# Fitting a nanobody to the strands of an EIIB subunit

How does a binder grip a surface where a few hydrophobic side chains sit among charged and polar ones? That is the problem posed by the PTS transporter subunit EIIB from Agathobaculum. All structures and binding effects here are computed rather than measured, and may be mistaken.

Target: MQLSEAGVAGCAAAMLAAVGGRDNVLSIGSCMTRLRLCLRDSAAVDEAGLRAAGAAGVLRRADGEVHVVIGAGVHRLAREMEKLVQ

Starting nanobody: EVQLVESGGGLVQAGGSLRLFCAASGFTFSKSLMAWLRQAPGKRREWVADISPDGRIFYADSVKDRFTISRDNAKNTVSLQMNSLKPEDTAIYFCARFTPSDDDDSDYSGVNQPYWGQGTQVTVSS

Folding the sequences together gives this model.
Amino acid sequence: MQLSEAGVAGCAAAMLAAVGGRDNVLSIGSCMTRLRLCLRDSAAVDEAGLRAAGAAGVLRRADGEVHVVIGAGVHRLAREMEKLVQ
Amino acid sequence: EVQLVESGGGLVQAGGSLRLFCAASGFTFSKSLMAWLRQAPGKRREWVADISPDGRIFYADSVKDRFTISRDNAKNTVSLQMNSLKPEDTAIYFCARFTPSDDDDSDYSGVNQPYWGQGTQVTVSS
Repeated sequence: MQLSEAGVAGCAAAMLAAVGGRDNVLSIGSCMTRLRLCLRDSAAVDEAGLRAAGAAGVLRRADGEVHVVIGAGVHRLAREMEKLVQ
Repeated sequence: EVQLVESGGGLVQAGGSLRLFCAASGFTFSKSLMAWLRQAPGKRREWVADISPDGRIFYADSVKDRFTISRDNAKNTVSLQMNSLKPEDTAIYFCARFTPSDDDDSDYSGVNQPYWGQGTQVTVSS
């Protein structure tokens, strides 16, 4: 997924809603092409909503992290999502 | 370097109590969200409770009203009082630090966010 800056802001809001909203998020990071999320309740993740917002996939890790496959622009997306959580 | 050292784990009978402690160093403790997570055998690590720098507290539904998280910014410690323990509370308990990503953070590995201790074992016998 490739994101313009204007599209990144709208995408960030949709992604945040799809992962249970700001009160569900403990941390937001990114690595290579993935968002790395630590969530209070990972069962609140709306996988269909993430895909509708532009995610290519969702990976649930044994260490409890949820990784959302984004592609190029993931670091900018992560920063926009952090602005919404602050 | 960031260090989180958990202690206070042990074996306890159902209905009993334990108090966990986490000694923290190597970061600005008073500005960090501190959390307890746990991992039972064969399960994914799950969040238990957290306390923000400004004192806002959240608990997982499964532990609400039984567990109490607290922090002491003067001693750089976070504690978890666990009452009315049940066998399903058996797990390794991890102290964790969460901070917002800095605006200039170029390293997105898990080393700084989140960061975990080595854990302390809590075993609740039936």

Numbering is sequential along each chain, and residues belong to the binder unless marked as the target's. Initially, framework Trp47 and CDR2 residues Asp50 and Phe58 surround target Arg40, while CDR3 covers target Leu26 and Cys38. Each candidate modifies the current lead, which changes only when bettered.

## CDR3 and the strand face

Leucine 33 in CDR1 grazes target Leu26 and Arg40; serine 109 in CDR3 has no lasting contact. Does leucine 33 to proline, with serine 109 to leucine, make a better binder?

Result: No, a poorer one is predicted. No reliable pose emerges; proline may distort CDR1.

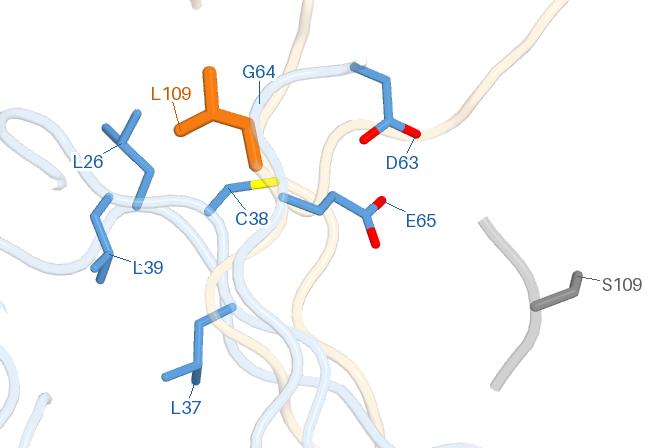
Serine 109 to leucine, overlaid on the earlier pose near target Leu26 and Cys38, with the old side chain gray, the new orange and target residues blue. The close-ups each come from a single predicted structure, whose polar contacts are dashed; some don't hold up in repeat predictions, and the text doesn't count them.

Say we combine leucine 33 to tryptophan, serine 101 to lysine and proline 114 to tyrosine. In CDR3, Ser101 brushes target Glu82 and Pro114 rests on target Cys38. Gain, loss or no change?

Result: A predicted loss. Placement is uncertain, but two larger rings could crowd the interface.

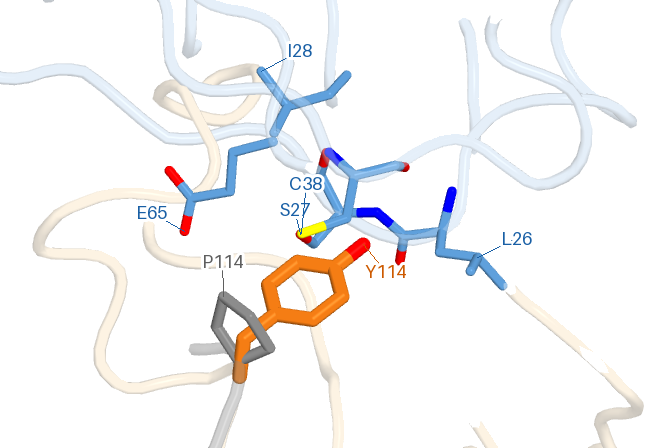
Proline 114 to tyrosine, overlaid near target Cys38 and Glu65.

Would serine 101 to glycine and proline 114 to aspartate, plus glutamine 113 to alanine at an unengaged position, tighten or loosen the grip?

Result: Loosen it, as modelled, with no dependable pose. Both Pro114 replacements accompany losses, hinting that its packing matters.

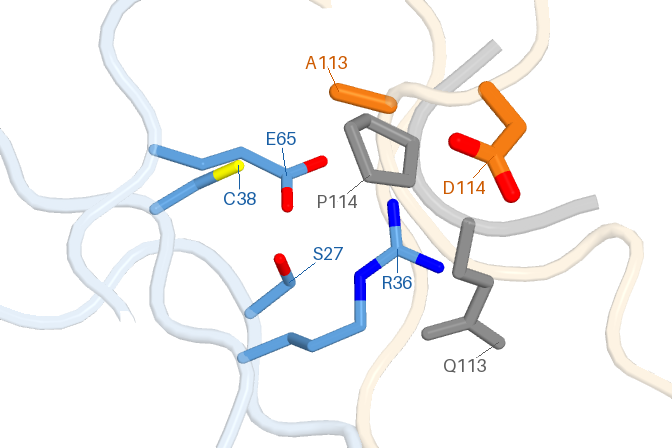
Proline 114 to aspartate and glutamine 113 to alanine, overlaid near target Arg36 and Cys38.

## CDR2 and the middle of CDR3

Asp50 forms a salt bridge with target Arg40, and Phe58 lies against that arginine. What is the verdict on aspartate 50 to glutamate, phenylalanine 58 to tryptophan and serine 109 to threonine?

Result: Unfavorable, with weaker binding predicted. The pose is unresolved; since charge and aromaticity are preserved, size may matter here.

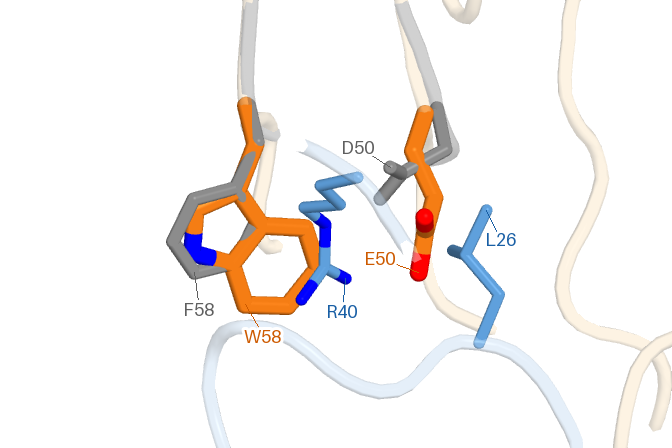
Aspartate 50 to glutamate and phenylalanine 58 to tryptophan, overlaid near target Arg40.

Asp104 in CDR3 has no steady partner. Does aspartate 104 to leucine improve the binder?

Result: Yes, by prediction, and it becomes the current lead. The pose shifts, Leu104 grazes target Arg79 and Glu82, and Leu33 settles against target Leu26. Removing a negative charge near target Glu82 may help.

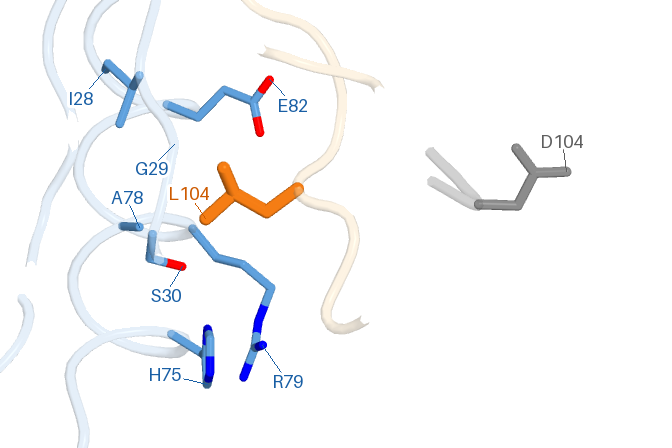
Aspartate 104 to leucine in the new pose, near target Arg79 and Glu82.

Phe58 still lies against target Arg40, Ser101 now skims target Glu82, Val85 and Gln86, and Asp103 is unengaged. Do phenylalanine 58 to glutamate, serine 101 to histidine and aspartate 103 to valine bring gain or loss?

Result: A large predicted loss, without a trustworthy pose. An acid may be no substitute for a ring against arginine's flat group.

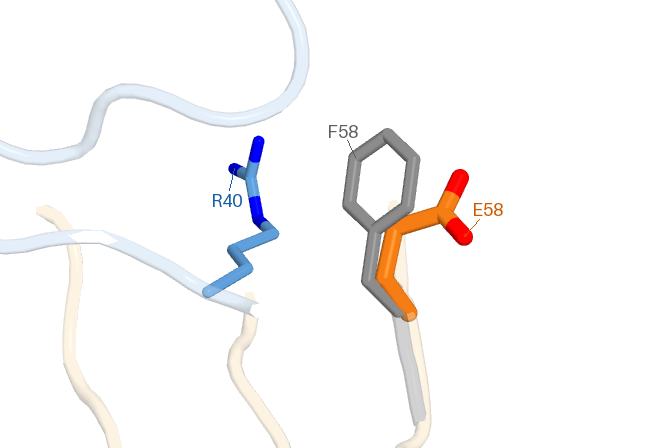
Phenylalanine 58 to glutamate, overlaid near target Arg40.

Would aspartate 103 to asparagine, alone at that unengaged position, tighten or loosen the grip?

Result: Neither, the prediction suggests. Asn103 also finds no regular partner, and the mutation is not kept.

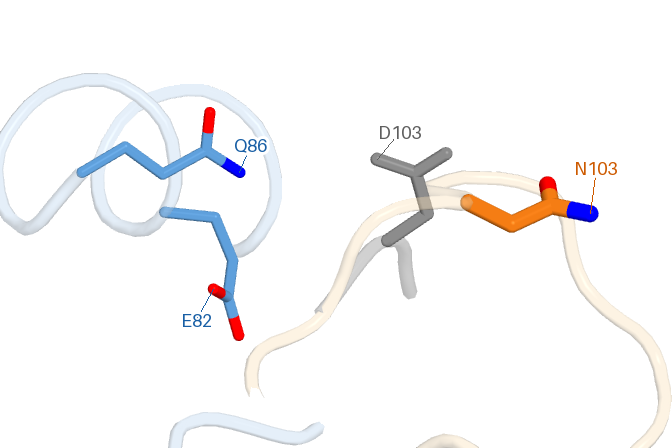
Aspartate 103 to asparagine, near target Glu82 and Gln86.

What is the verdict on leucine 104 to asparagine, where leucine lightly touches target Arg79 and Glu82?

Result: Unfavorable, with weaker binding expected. The pose shifts and those contacts fade. Asparagine is neutral too, so leucine's advantage probably goes beyond removing charge.

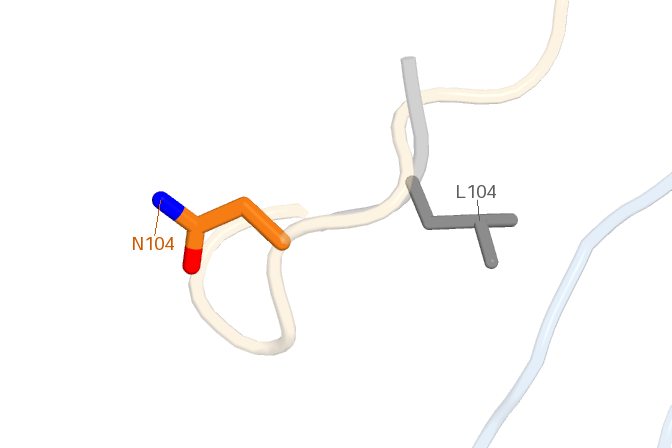
Leucine 104 to asparagine, with no target residue close enough to draw.

Asp50 and Phe58 hold target Arg40, while Phe98 in CDR3 covers target Leu26 and Cys38. Do aspartate 50 to isoleucine, phenylalanine 58 to glutamate and phenylalanine 98 to aspartate make a better binder?

Result: No, a far poorer one is predicted, with no clear pose. Sacrificing a salt bridge and two rings together is the likely cost.

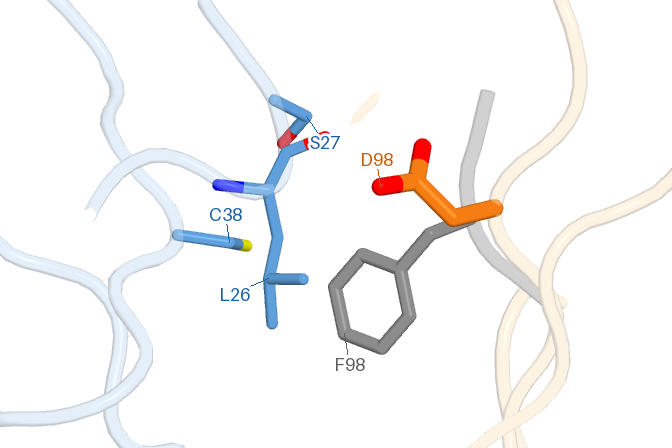
Phenylalanine 98 to aspartate, overlaid near target Leu26 and Cys38.

Asn112 brushes target Ser27 and Ile28. Say we combine asparagine 112 to tyrosine with aspartate 50 to threonine and leucine 104 to tyrosine. Gain or loss?

Result: A large computed loss. Placement is unreliable, though threonine cannot keep the salt bridge to target Arg40, which may contribute.

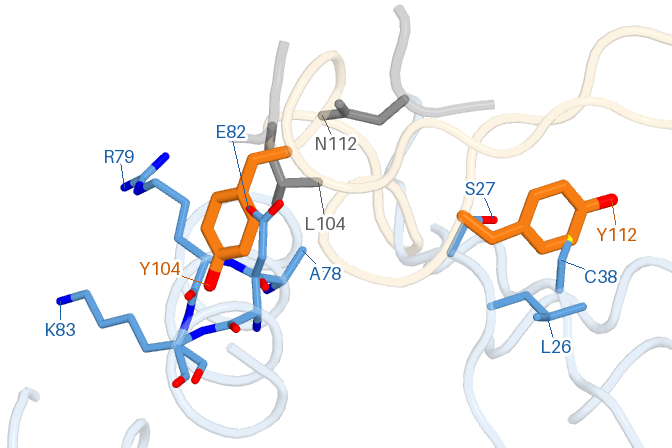
Asparagine 112 to tyrosine and leucine 104 to tyrosine, overlaid near target Ser27 and Arg79.

Gln113 now leans on target Arg36, while Leu104 and Asn112 make only glancing contacts. Would leucine 104 to aspartate, asparagine 112 to serine and glutamine 113 to alanine tighten or loosen the grip?

Result: Loosen it greatly, as modelled, leaving no settled pose. Undoing the helpful leucine and trimming Gln113 could both hurt.

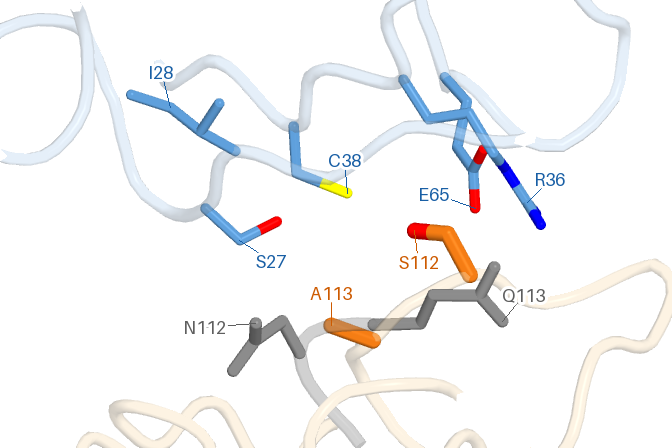
Asparagine 112 to serine and glutamine 113 to alanine, overlaid near target Ser27 and Arg36.

What is the verdict on phenylalanine 58 to proline with phenylalanine 98 to leucine, replacing the rings against target Arg40, Leu26 and Cys38?

Result: Unfavorable, with much weaker predicted binding and an uncertain pose. Leucine may cover too little surface, or proline may disturb CDR2.

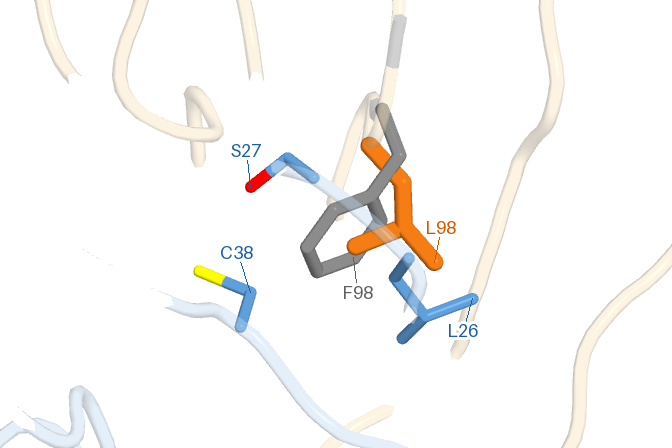
Phenylalanine 98 to leucine, overlaid near target Leu26 and Cys38.

## CDR3 between strand and helix

Thr99 grazes target Leu26, and Ser101 skims target Glu82, Val85 and Gln86. Do threonine 99 to methionine and serine 101 to arginine improve the binder?

Result: Yes, in the prediction, and both join the current lead. Met99 has no lasting contact; Arg101 brushes target Ile28, Glu82 and Gln86. Charge attraction may help, but these faint contacts explain little.

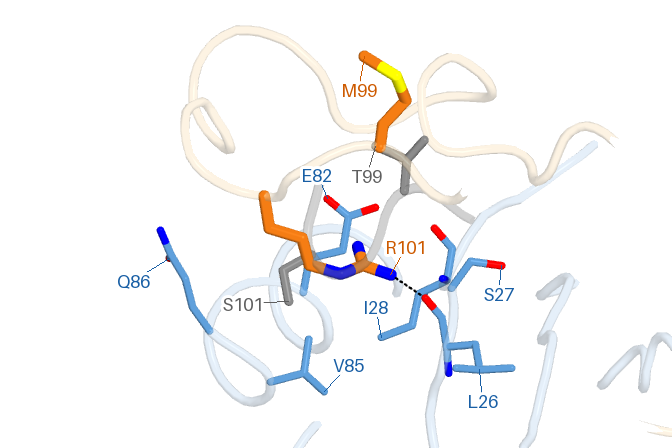
Serine 101 to arginine and threonine 99 to methionine, near target Leu26 and Glu82.

Tyr108 now rests on target Arg79, and Pro114 on target Cys38. Suppose we make tyrosine 108 to aspartate and proline 114 to histidine. Gain or loss?

Result: A predicted loss, although His114 keeps the packing and hydrogen-bonds to target Glu65. Asp108 disengages and framework Arg44 leaves target Arg61, perhaps outweighing the added bonding.

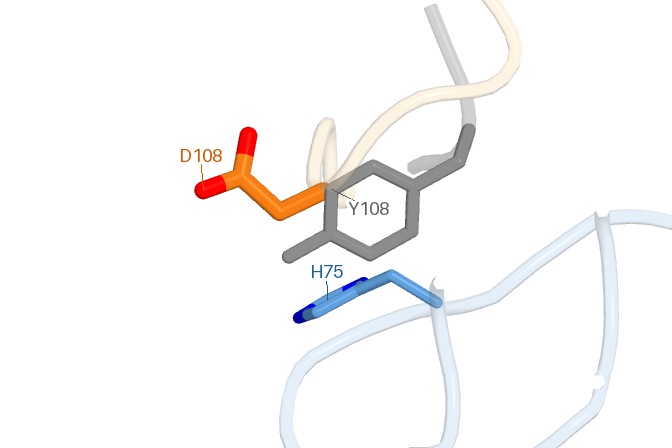
Tyrosine 108 to aspartate in the new pose, near target His75.

Ser109 still lacks a steady partner. Would serine 109 to isoleucine tighten or loosen the grip?

Result: Neither is expected. Isoleucine is equally unengaged, so serine stays.

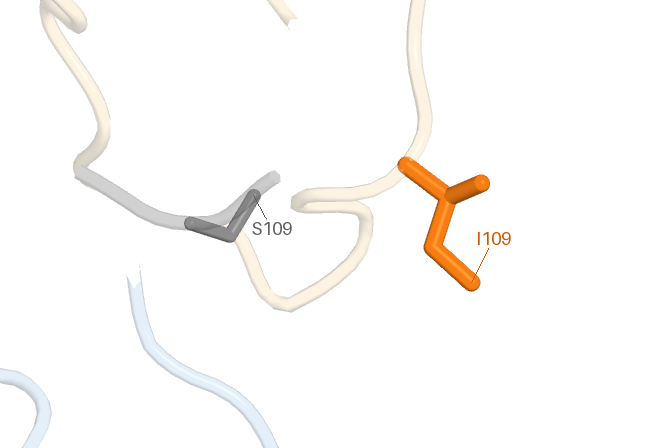
Serine 109 to isoleucine, with no target residue close enough to draw.

Arg101 brushes target Ile28, Glu82 and Gln86, Leu104 grazes target Arg79, and Asn112 is now free. What is the verdict on arginine 101 to leucine, leucine 104 to aspartate and asparagine 112 to glycine?

Result: Unfavorable, with far weaker binding predicted. Leu101 nestles against target Ile28 and Glu82, but Asp104 loses contact. The restored acid or glycine's flexibility may be responsible.

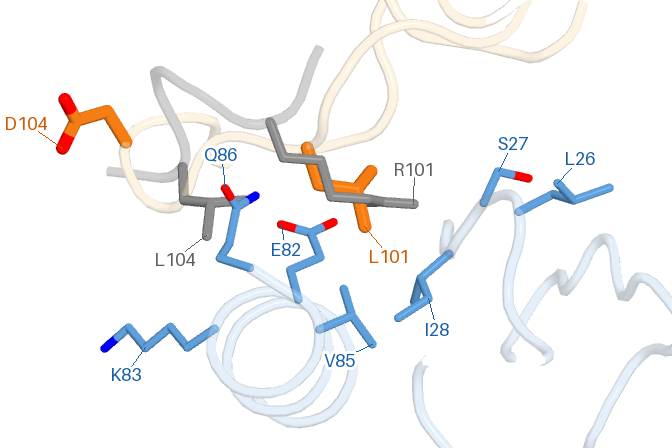
Arginine 101 to leucine and leucine 104 to aspartate, near target Ile28 and Glu82.

Beside the lightly engaged Arg101, neither Asp102 nor Asp103 holds the target. Do arginine 101 to phenylalanine, aspartate 102 to tyrosine and aspartate 103 to asparagine make a better binder?

Result: Yes, a far better one as modelled, and it becomes the current lead. In a shifted pose, Phe101 lies against target Ile28 and Glu82, Tyr102 covers target Ile28, Gly29 and Arg36, and Asn103 hydrogen-bonds to target His75. The backbones of Pro100, Tyr102 and Leu104 pair with the target backbone at Ile28 and Ser30. Exchanging charges for rings plausibly lets CDR3 lie along this strand, though no single mutation can claim the credit.

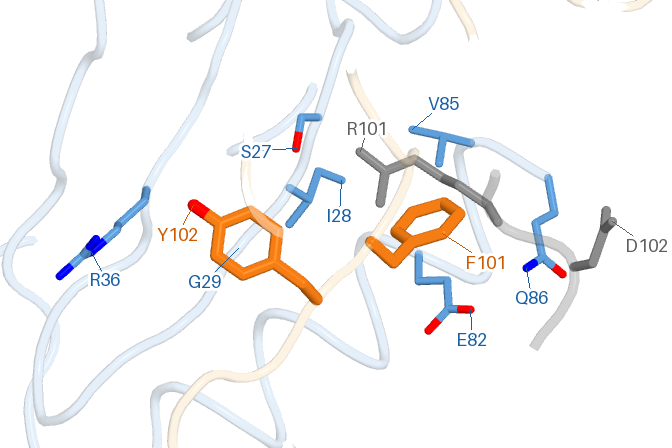
Arginine 101 to phenylalanine and aspartate 102 to tyrosine in the new pose, near target Ile28, Arg36 and Glu82.

Met99 makes a backbone hydrogen bond to target Ser27, beside the pairing of Tyr102 and Leu104. Say we introduce methionine 99 to aspartate, tyrosine 102 to asparagine and leucine 104 to tryptophan. Gain or loss?

Result: A large predicted loss. Asn102 bonds to target Glu82 and Trp104 meets target Gly29, but the strand pairing and Phe101's packing vanish. Backbone bonds apparently depend on side chains positioning the loop.

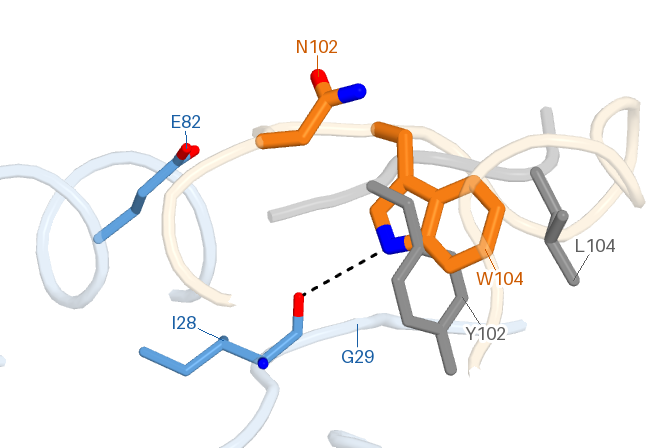
Leucine 104 to tryptophan and tyrosine 102 to asparagine in the new pose, near target Gly29 and Glu82.

Asn103 and Asp105 both hydrogen-bond to target His75, and Asp105 also to the backbone of target Met32. Would asparagine 103 to leucine and aspartate 105 to threonine tighten or loosen the grip?

Result: Loosen it sharply, by prediction. Leu103 merely grazes target Ala78 and Arg79, Thr105 disengages, and Arg44 and Arg45 lose hold of target Ala62. The polar pair probably helps orient the whole nanobody.

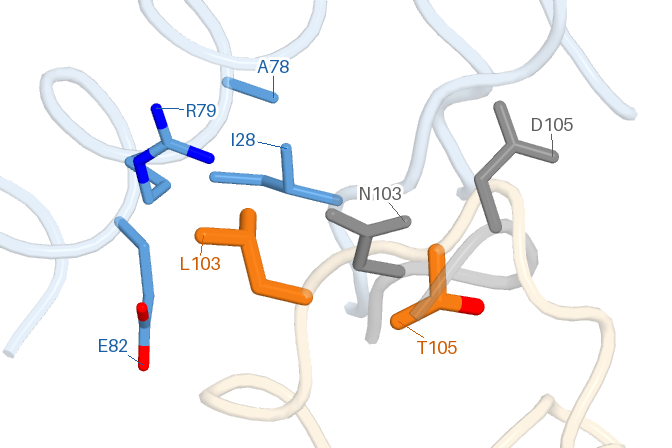
Asparagine 103 to leucine and aspartate 105 to threonine in the new pose, near target Ala78 and Arg79.

## The whole interface

The best design carries Met99, Phe101, Tyr102, Asn103 and Leu104. Its interface is confidently modelled, and its predicted binding is far better than the start's.

Final nanobody: EVQLVESGGGLVQAGGSLRLFCAASGFTFSKSLMAWLRQAPGKRREWVADISPDGRIFYADSVKDRFTISRDNAKNTVSLQMNSLKPEDTAIYFCARFMPFYNLDSDYSGVNQPYWGQGTQVTVSS

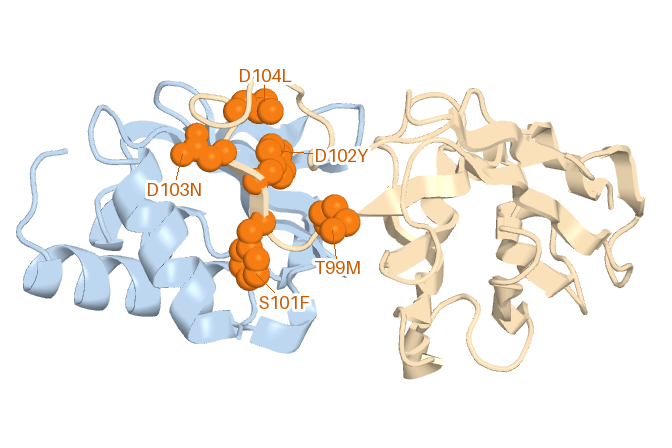
The final complex, target pale blue and binder pale orange, with side chains that differ from the start as orange spheres.

What does this target want? The predictions favor a CDR3 backbone paired with target Ile28 and Ser30, supported by aromatics at 101 and 102 and leucine at 104. They favor the hydrogen-bonding side chains Asn103 and Asp105 beside target His75.

They also favor keeping the original anchors: acidic Asp50 and aromatic Trp47 and Phe58 around target Arg40, nonpolar Phe98 and Pro114 over the target's Leu26 and Cys38 patch, and the framework against target Ala62. Much of this evidence comes from combined mutations, but it argues against aspartate or asparagine at 104, replacing the anchoring rings, or giving up the salt bridge. Extra hydrophobic bulk at an unengaged position such as 109 brings no predicted benefit.